User: I want to learn what makes an antibody Fv better against one target, the Ner winged helix-turn-helix DNA-binding domain-containing protein from a BD1-7 clade bacterium.
The target sequence: MSKLETTHSPAEDWHPEDIKAEIRKRCGSVAALAQANGYEKPRTFLNVLRMKYPKVEAIIADAIGVPAAEIWPSRYQDPIKIRPLNHRSVA
The starting Fv, VH then VL: VH: QVKLQQSGAEFVKAGASVKLSCKTSGYRSTTRPLHWVKQSPGQGLEWIGEILPSVGFANYNQKFKGKATLTVDKSSSTAYMHLNSLTSEDSAVYYCTSLFIDESSWGQGTTVTVSS VL: DIELTQSPLSLPVSLGDQASISCTSSQSVSSRSPINYLHWYLQKPGQSPKLLIYTVSNRASGVPDRFSGSGSGTDFTLKISRVEAADLGIYFCSQLYDVEVTFGGGTKLEIK

Backbone model:
Amino acid sequence: MSKLETTHSPAEDWHPEDIKAEIRKRCGSVAALAQANGYEKPRTFLNVLRMKYPKVEAIIADAIGVPAAEIWPSRYQDPIKIRPLNHRSVA
Amino acid sequence: QVKLQQSGAEFVKAGASVKLSCKTSGYRSTTRPLHWVKQSPGQGLEWIGEILPSVGFANYNQKFKGKATLTVDKSSSTAYMHLNSLTSEDSAVYYCTSLFIDESSWGQGTTVTVSS
Amino acid sequence: DIELTQSPLSLPVSLGDQASISCTSSQSVSSRSPINYLHWYLQKPGQSPKLLIYTVSNRASGVPDRFSGSGSGTDFTLKISRVEAADLGIYFCSQLYDVEVTFGGGTKLEIK
């Protein structure tokens, strides 16, 4: 396997399993992070992998140590530069 | 912005223990990891470990496992580092710091001096 | 862990000179994104370290544009285009890619 790195590749959202792995490394478990922040079950944290939820995104980003916009670039676009739906959602 | 206030200098004998404190306040002080860093003369900066205040979960540099223990008292917003079995090699300045990708806040440092 | 090697360890300069400091990592500090989690701190005499540059090339708030960072892969550089007295101190690179944070050994920028 060869690893490629380019300075001009578009940033992509982190894979959901990579996000969960980082939470486990930093917090012990997703459930522990959720409970510490007032969520009885981790369902809300798991749902963030499929849909926008800025409050939970901020909690996860803080715990991981990087801005939410770097974990989910697709969710933090500049509003004035909104792209056509098929440019983003169908690609 | 995270504000970090560290406890005062410690002058202790070899073999003793010391507990250093770091009081945290400000924006996101409980949701971001709090790190501890050692600075020895001539050895630069060494990361000791981190603790996430909201959870109380800690990660350690392997070198400092058994030497340092990180804890948090949520009710007082104070993090602690316990250093045991002190030797002259533990004489250093110890920082607590909030490290984030695009910003950092550092406490003023606590000097620990270990005498024989 | 990810080892960071800085050079030079001491960099004597005259005021107004250009200065260049190298940091080499033992392994990659990025993953699926093009972002390299390589940072630069300045510790002025008697002070705590302060963030200068994050993710290779982004200046932290309040940092003058005479500071610039570059690099990719495992090789990174900090440049100061015109050294001022306020720039003297010890420069550290650091990586925040791994849970275990590491720092370079430091480069002391000092007057000839």
């Amino acid at each position: 396997m060869s690893k490629l790195e380019t300075t001009h590749s578009p940033a992509e959202d982190w894979h959901p399993e990579d996000i969960k792995a980082e939470i486990r490394k930093r917090c012990g478990s997703v459930a522990a992070l959720a409970q510490a922040n007032g969520y009885e079950k981790p369902r809300t944290f798991l749902n963030v992998l499929r849909m926008k939820y800025p409050k939970v995104e901020a909690i996860i980003a803080d715990a991981i140590g990087v801005p939410a916009a770097e974990i989910w670039p697709s969710r933090y676009q500049d509003p004035i530069k909104i792209r056509p739906l098929n440019h983003r959602s169908v690609a | 912005q995270v504000k970090l206030q560290q406890s005062g200098a410690e002058f202790v004998k070899a073999g003793a223990s010391v507990k250093l404190s770091c009081k945290t306040s400000g924006y996101r002080s409980t949701t971001r990891p709090l790190h501890w860093v050692k600075q020895s003369p001539g050895q630069g900066l060494e990361w000791i470990g981190e603790i996430l205040p909201s959870v109380g979960f800690a990660n350690y540099n392997q070198k400092f496992k058994g030497k340092a223990t990180l804890t948090v008292d949520k009710s007082s917003s104070t993090a602690y580092m316990h250093l045991n079995s002190l030797t002259s090699e533990d004489s250093a300045v110890y920082y607590c710091t909030s490290l984030f990708i695009d910003e950092s806040s550092w406490g003023q440092g606590t000097t620990v001096t270990v005498s024989s | 862990d990810i080892e960071l090697t800085q050079s030079p360890l001491s960099l004597p300069v005259s005021l107004g000179d250009q200065a260049s400091i190298s940091c080499t990592s033992s392994q990659s500090v990025s993953s699926r994104s093009p972002i390299n989690y390589l940072h630069w701190y300045l510790q002025k005499p008697g002070q705590s370290p302060k963030l200068l540059i994050y993710t290779v090339s982004n200046r932290a708030s309040g940092v003058p544009d005479r500071f610039s960072g570059s690099g990719s892969g495992t090789d990174f550089t900090l440049k100061i285009s015109r050294v001022e007295a306020a720039d003297l101190g010890i420069y550290f690179c650091s990586q925040l890619y791994d849970v275990e944070v590491t720092f370079g050994g430091g480069t002391k920028l000092e007057i000839k």
How does the starting design sit?

Expert: Everything here, structures and binding effects alike, comes from computation; none of it is an experimental finding. Residues are numbered sequentially along each chain.

In the model, VH does much of the work. In CDR-H1, R28 and R32 form salt bridges with target D62, T31 hydrogen-bonds to it, and P33 rests against A63. In CDR-H2, E50 forms a salt bridge with target R26, L52 meets A63, V55 covers A32 and L33, F57 lies over R26, C27 and G28, and the N59 side chain hydrogen-bonds to the backbone of K25. In CDR-H3, F100 and I101 press on the loop at G65 to P67. VL adds R32, I35 and Y37 from CDR-L1, near target W14, D18, V66 and E70, and V99 from CDR-L3, against K25 and R26.

User: Take a candidate with two substitutions, L52Y in CDR-H2 of VH and V99N in CDR-L3 of VL. True or false: it raises predicted affinity?

Expert: False; predicted affinity drops sharply, and the starting design remains the best design so far. L52 had sat against target A63, and V99 against K25 and R26. With both replaced, the model finds no placement it can trust, so the new contacts can't be read. Perhaps the bulkier tyrosine and the more polar asparagine suit these greasy contacts poorly, but the pair can't be separated.

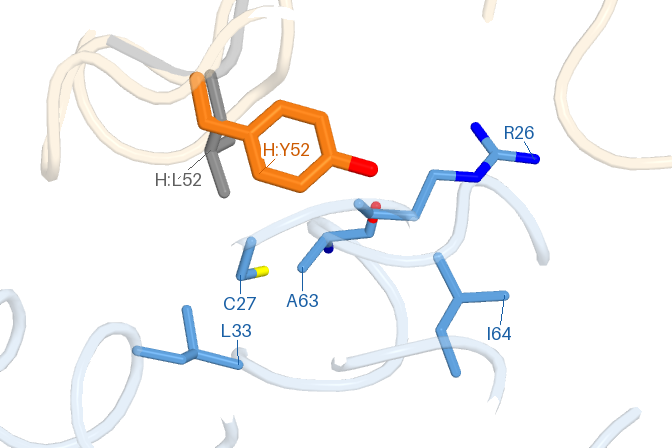
VH L52Y laid onto the earlier design's pose, with the old side chain in gray, the new one in orange and target residues R26, C27, L33, A63 and I64 in blue. These views use one predicted model apiece and draw its polar contacts as dashes; only those that persist from model to model count as bonds in the text.

User: Next, P33L in CDR-H1 and F57I in CDR-H2, both in VH. Rank that candidate against the best design so far: which is predicted to bind more strongly?

Expert: The best design so far, by a wide predicted margin, so neither substitution is kept. P33 had touched target A63, while F57 had spread over R26, C27 and G28. Again the model gives no dependable pose. Isoleucine is still greasy but lacks an aromatic ring, which may matter beside R26; leucine at 33 could equally share the blame.

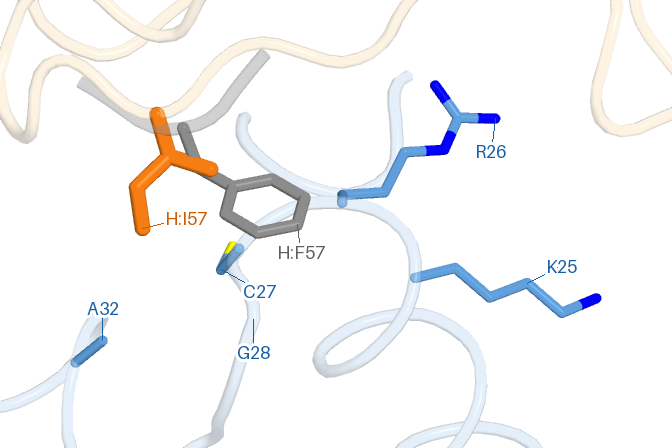
VH F57I laid onto the earlier design's pose, near target residues K25, R26, C27, G28 and A32.

User: Now a single substitution, D98G in CDR-L3 of VL. Would it likely compromise the hold on the target?

Expert: Unlikely; the predicted hold tightens, and D98G is carried forward in the new best design so far. The D98 side chain made only slight contact with target R26. G98 instead makes a hydrogen bond to R26 through its own backbone. The pose also shifts, and VH I101 gains a backbone-to-backbone hydrogen bond with target G65. A likely reason is that glycine, having no side chain, lets the loop's backbone come closer.

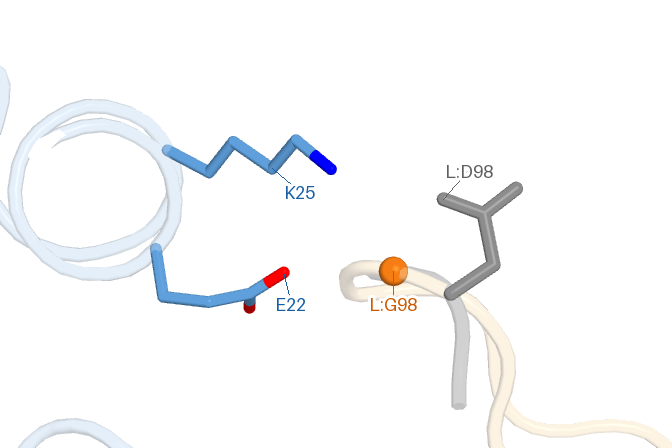
VL D98G, shown with target residues E22 and K25.

User: Back to CDR-H1 of VH, with P33D alone. What does it do to the interaction?

Expert: It loosens it badly, according to the prediction, and the best design so far stands. P33 rests against target A63; with aspartate there, no reliable pose emerges. Since this candidate carries nothing else, the predicted loss belongs to P33D. A negative charge next door to target D62, which is also acidic, probably invites repulsion.

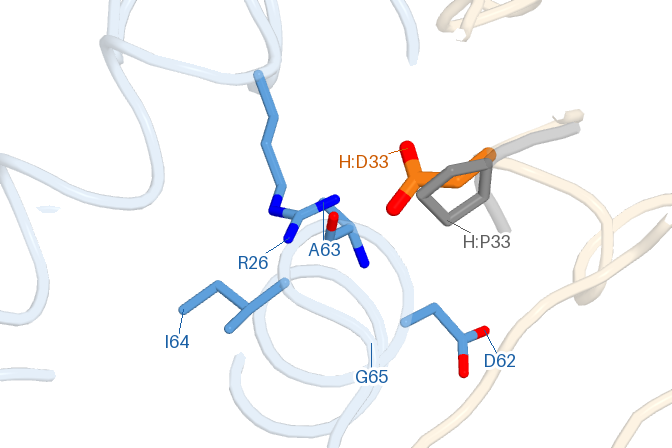
VH P33D laid onto the earlier design's pose, near target residues R26, D62, A63, I64 and G65.

User: Consider R32Y in CDR-H1 together with F57G in CDR-H2, both in VH. True or false: predicted affinity goes up?

Expert: False; it goes far down in the prediction, and both substitutions are dropped. R32 forms a salt bridge with target D62, and F57 covers R26, C27 and G28. The model can't place this candidate with any assurance. Tyrosine has no positive charge to offer D62, and glycine has no side chain to cover the helix end, so either loss, or both, could explain it.

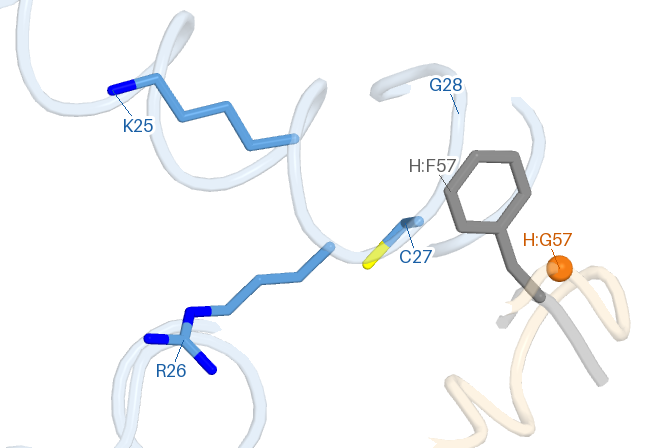
VH F57G laid onto the earlier design's pose, near target residues K25, R26, C27 and G28.

User: And Y37W in CDR-L1 of VL, on its own? Which ranks higher, it or the best design so far?

Expert: Neither; they are predicted to be equivalent, so the best design so far is kept. Y37 made only light contact with target W14 and V66, and W37 holds no lasting contact at all. The pose shifts, and VL I35 picks up contact with target G65. With so little resting on Y37 in this pose, a larger aromatic ring may simply have little to change.

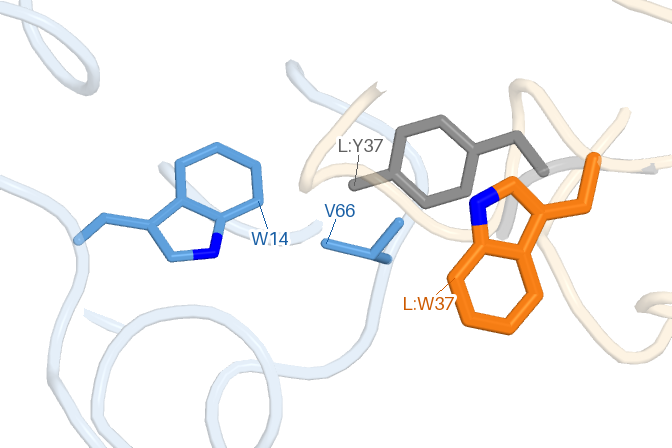
VL Y37W, shown with target residues W14 and V66.

User: Then a candidate with I101Y in CDR-H3 of VH and S33Y in CDR-L1 of VL. Is it likely to compromise the hold?

Expert: Unlikely; the predicted hold grows stronger, and both substitutions join the best design so far. Y101 keeps what I101 had, the backbone hydrogen bond with target G65 and the contact with V66 and P67, and adds contact and a hydrogen bond to E70. S33 had merely brushed W14; Y33 lies against W14, D18 and E22 and hydrogen-bonds to E22. Tyrosine offers both a ring and a hydroxyl, which plausibly suits surfaces mixing greasy and acidic residues. How much each one contributes is unknown.

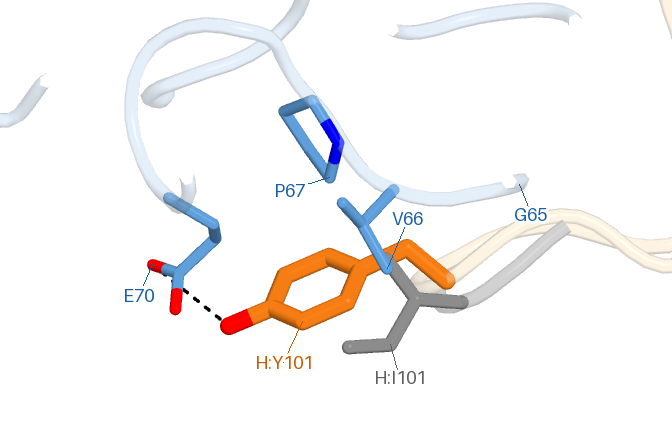
VH I101Y, shown with target residues G65, V66, P67 and E70.

User: What do R28T in CDR-H1 and N59E in CDR-H2, both in VH, do to the interaction?

Expert: Together they are predicted to weaken it greatly, so neither is carried forward. R28 had a salt bridge with target D62, and T28 only grazes that residue. The N59 side chain had hydrogen-bonded to the backbone of K25, and E59 makes just passing contact there. Losing the positive charge opposite D62 is a probable cost, though the loss at N59 may count as well.

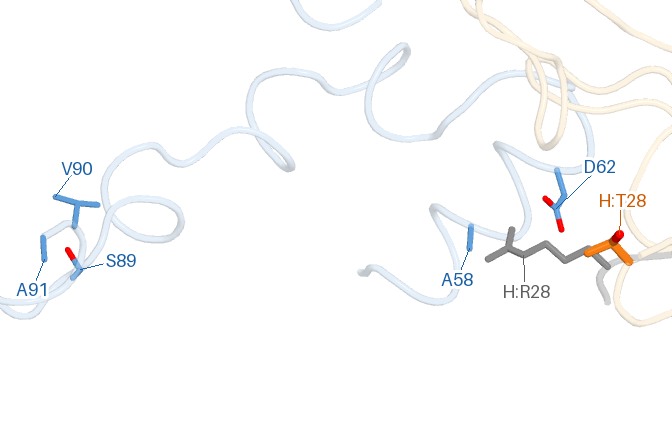
VH R28T, shown with target residues A58, D62, S89, V90 and A91.

User: Position 33 of VH again, this time P33Q, paired with L96I in CDR-L3 of VL. True or false: predicted affinity improves?

Expert: True; it improves in the prediction, and both substitutions enter the best design so far. P33 had rested against target A63, whereas the Q33 side chain hydrogen-bonds to A63's backbone. Position 96 of VL has no lasting target contact before or after. There are losses too: VH Y101 no longer touches V66, nor VL V99 K25. Glutamine is polar without being charged, so it can form a hydrogen bond without the repulsion suspected for aspartate. That makes P33Q the likelier source of the gain, though it isn't tested alone.

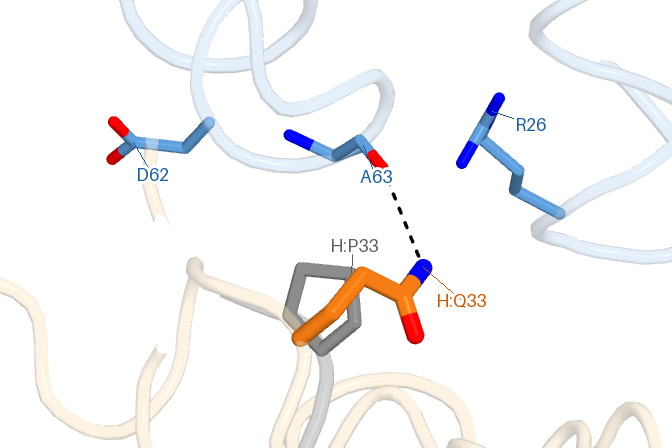
VH P33Q, shown with target residues R26, D62 and A63.

User: What about F100H in CDR-H3 of VH? Which is predicted to bind more strongly?

Expert: Neither stands out; the two are predicted to be about level, and F100 stays. F100 reaches target D62, G65, V66 and P67, while H100 keeps only G65. VL G98 also loses its backbone hydrogen bond to R26. In return, the VH Q33 side chain hydrogen-bonds to R26's backbone, and VH E50 lies against R26. These gains may offset the smaller, more polar ring's losses.

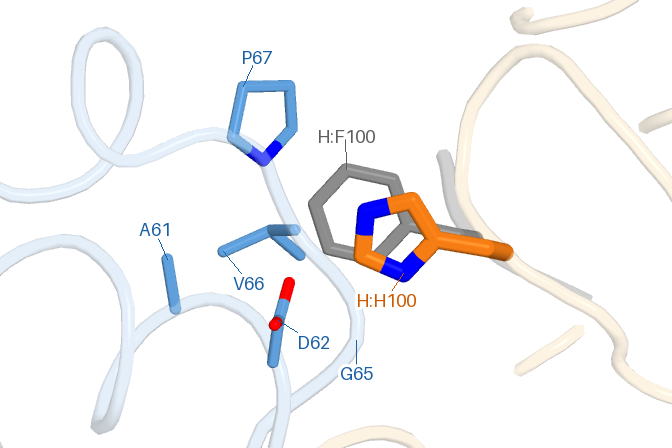
VH F100H, shown with target residues A61, D62, G65, V66 and P67.

User: Now L52E in CDR-H2 of VH plus Y37M in CDR-L1 of VL. Would the hold suffer?

Expert: Yes, severely, by the prediction, and the best design so far doesn't change. L52 sits against target A63; E52 turns up against C27 instead. Y37 had rested on V66, and M37 has only faint contact with G65 and V66. The pose shifts, and VL I35 loses W14. A charged side chain in place of a greasy one at 52 is a plausible cause, but Y37M can't be excluded.

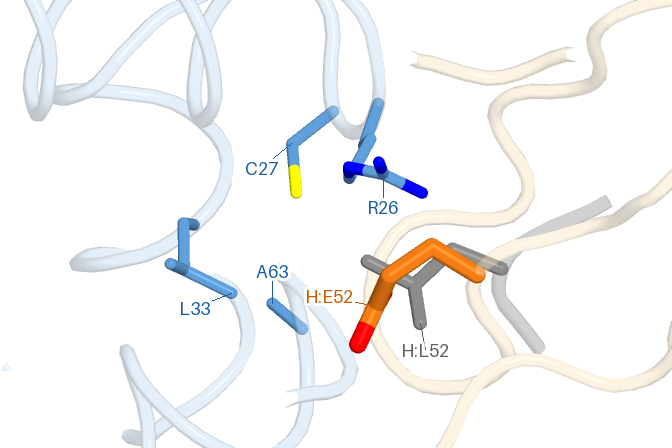
VH L52E, shown with target residues R26, C27, L33 and A63.

User: Say what R32H in CDR-H1 and F57A in CDR-H2, both in VH, do to the interaction.

Expert: They are predicted to loosen it a great deal, and both are left out. R32 loses its salt bridge with target D62; H32 hydrogen-bonds to D62's backbone and touches G65 instead. F57 had covered R26, C27 and G28, but A57 reaches only C27. VH V55 also loses A32 as the pose shifts. Alanine's small size fits that lost coverage, while histidine is a weaker stand-in for arginine's charge; the two effects remain tangled.

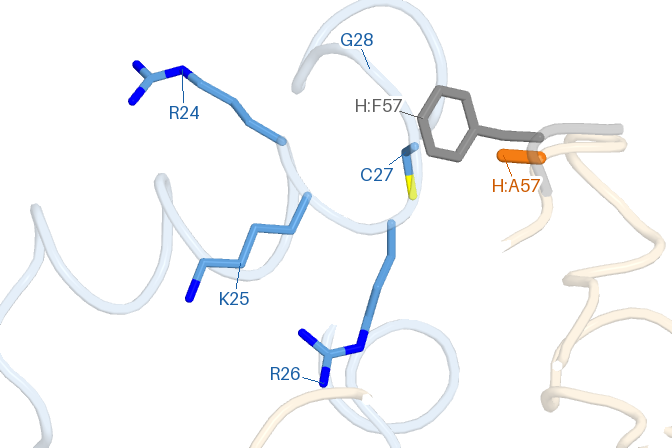
VH F57A, shown with target residues R24, K25, R26, C27 and G28.

User: True or false: S54A in CDR-H2 of VH, with S31A in CDR-L1 of VL, raises predicted affinity?

Expert: False; predicted affinity stays about level, and the best design so far is retained. S54 only skims target A36 and N37, and A54 still skims A36. VL position 31 has no lasting contact either way. Small changes at the rim of an interface would be expected to matter little.

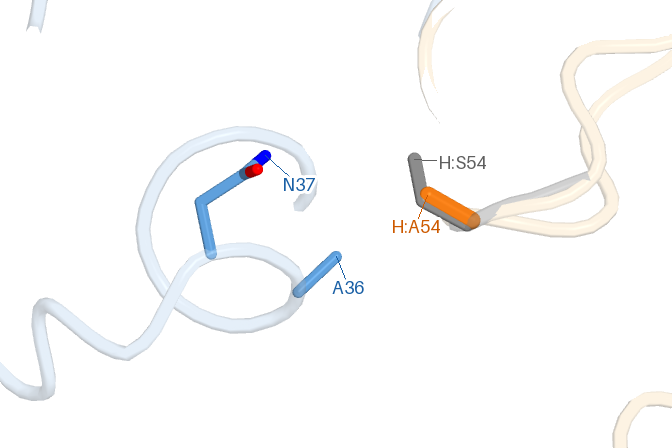
VH S54A, shown with target residues A36 and N37.

User: And S54T in CDR-H2 of VH with S28K in CDR-L1 of VL? How does that candidate rank?

Expert: Level with the best design so far, by the prediction, so nothing is carried forward. T54 skims A36 and N37 just as S54 did, and K28 of VL finds no steady partner on the target. VL V99 regains contact with target K25, with no clear benefit. Threonine's slight extra bulk seems to add nothing useful here.

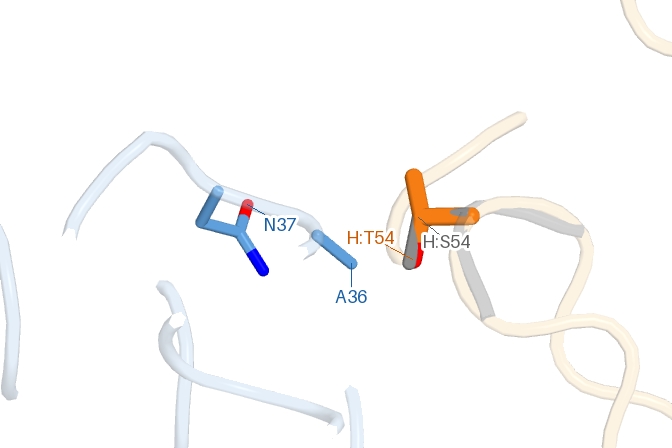
VH S54T, shown with target residues A36 and N37.

User: Consider E50A in CDR-H2 of VH. Would it likely weaken the hold?

Expert: Unlikely; the predicted hold stays about the same, and E50 is kept. E50 now has only marginal contact with target R26, and A50 has none. The pose shifts: VL P34 reaches H8, and VL Y37 reaches P67 and hydrogen-bonds to E70. Against that, VH R28 no longer lies against D62, and VH Y101 loses E70. These exchanges may roughly cancel.

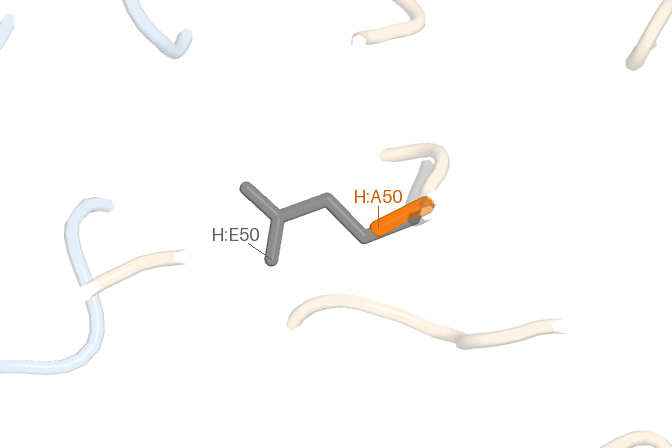
VH E50A, with the old binder laid onto the new pose and no target residue close enough to be drawn.

User: So which design comes out on top, and what does this target want from a binder?

Expert: The best overall carries D98G, S33Y and L96I in VL, and I101Y and P33Q in VH. It is predicted to bind far more strongly than the starting design.
The final sequence, VH then VL: VH: QVKLQQSGAEFVKAGASVKLSCKTSGYRSTTRQLHWVKQSPGQGLEWIGEILPSVGFANYNQKFKGKATLTVDKSSSTAYMHLNSLTSEDSAVYYCTSLFYDESSWGQGTTVTVSS VL: DIELTQSPLSLPVSLGDQASISCTSSQSVSSRYPINYLHWYLQKPGQSPKLLIYTVSNRASGVPDRFSGSGSGTDFTLKISRVEAADLGIYFCSQIYGVEVTFGGGTKLEIK

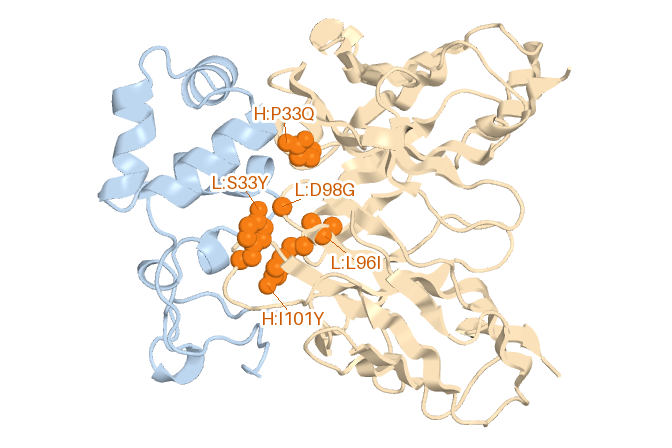
The whole final complex, with the target in pale blue, the binder in pale orange and the side chains that differ from the start as orange spheres.

The predictions favor positive charge facing target D62, from VH R28 and R32. Candidates that lose either arginine fall far behind, though always with a second substitution present. They also favor a broad aromatic at VH 57 over R26, C27 and G28: isoleucine, glycine and alanine all appear in poor candidates, again never alone. VH 52 seems to want a greasy side chain of moderate size against A63, since tyrosine and glutamate both feature in large losses, each with a partner.

At VH 33, a neutral polar side chain that can hydrogen-bond to A63's backbone looks best, and aspartate, tested alone, is the one to avoid. Tyrosines at VH 101 and VL 33 appear to suit the mixed greasy and charged surface, as a pair. In CDR-L3, glycine at VL 98 is favored by itself, with its backbone bonding to R26. VH N59, beside K25, is best left alone, given its part in one large loss.

Elsewhere there is slack. VH 54 tolerates small changes, and E50A, F100H and VL Y37W are each predicted to be neutral, so effort is better spent on the positions above.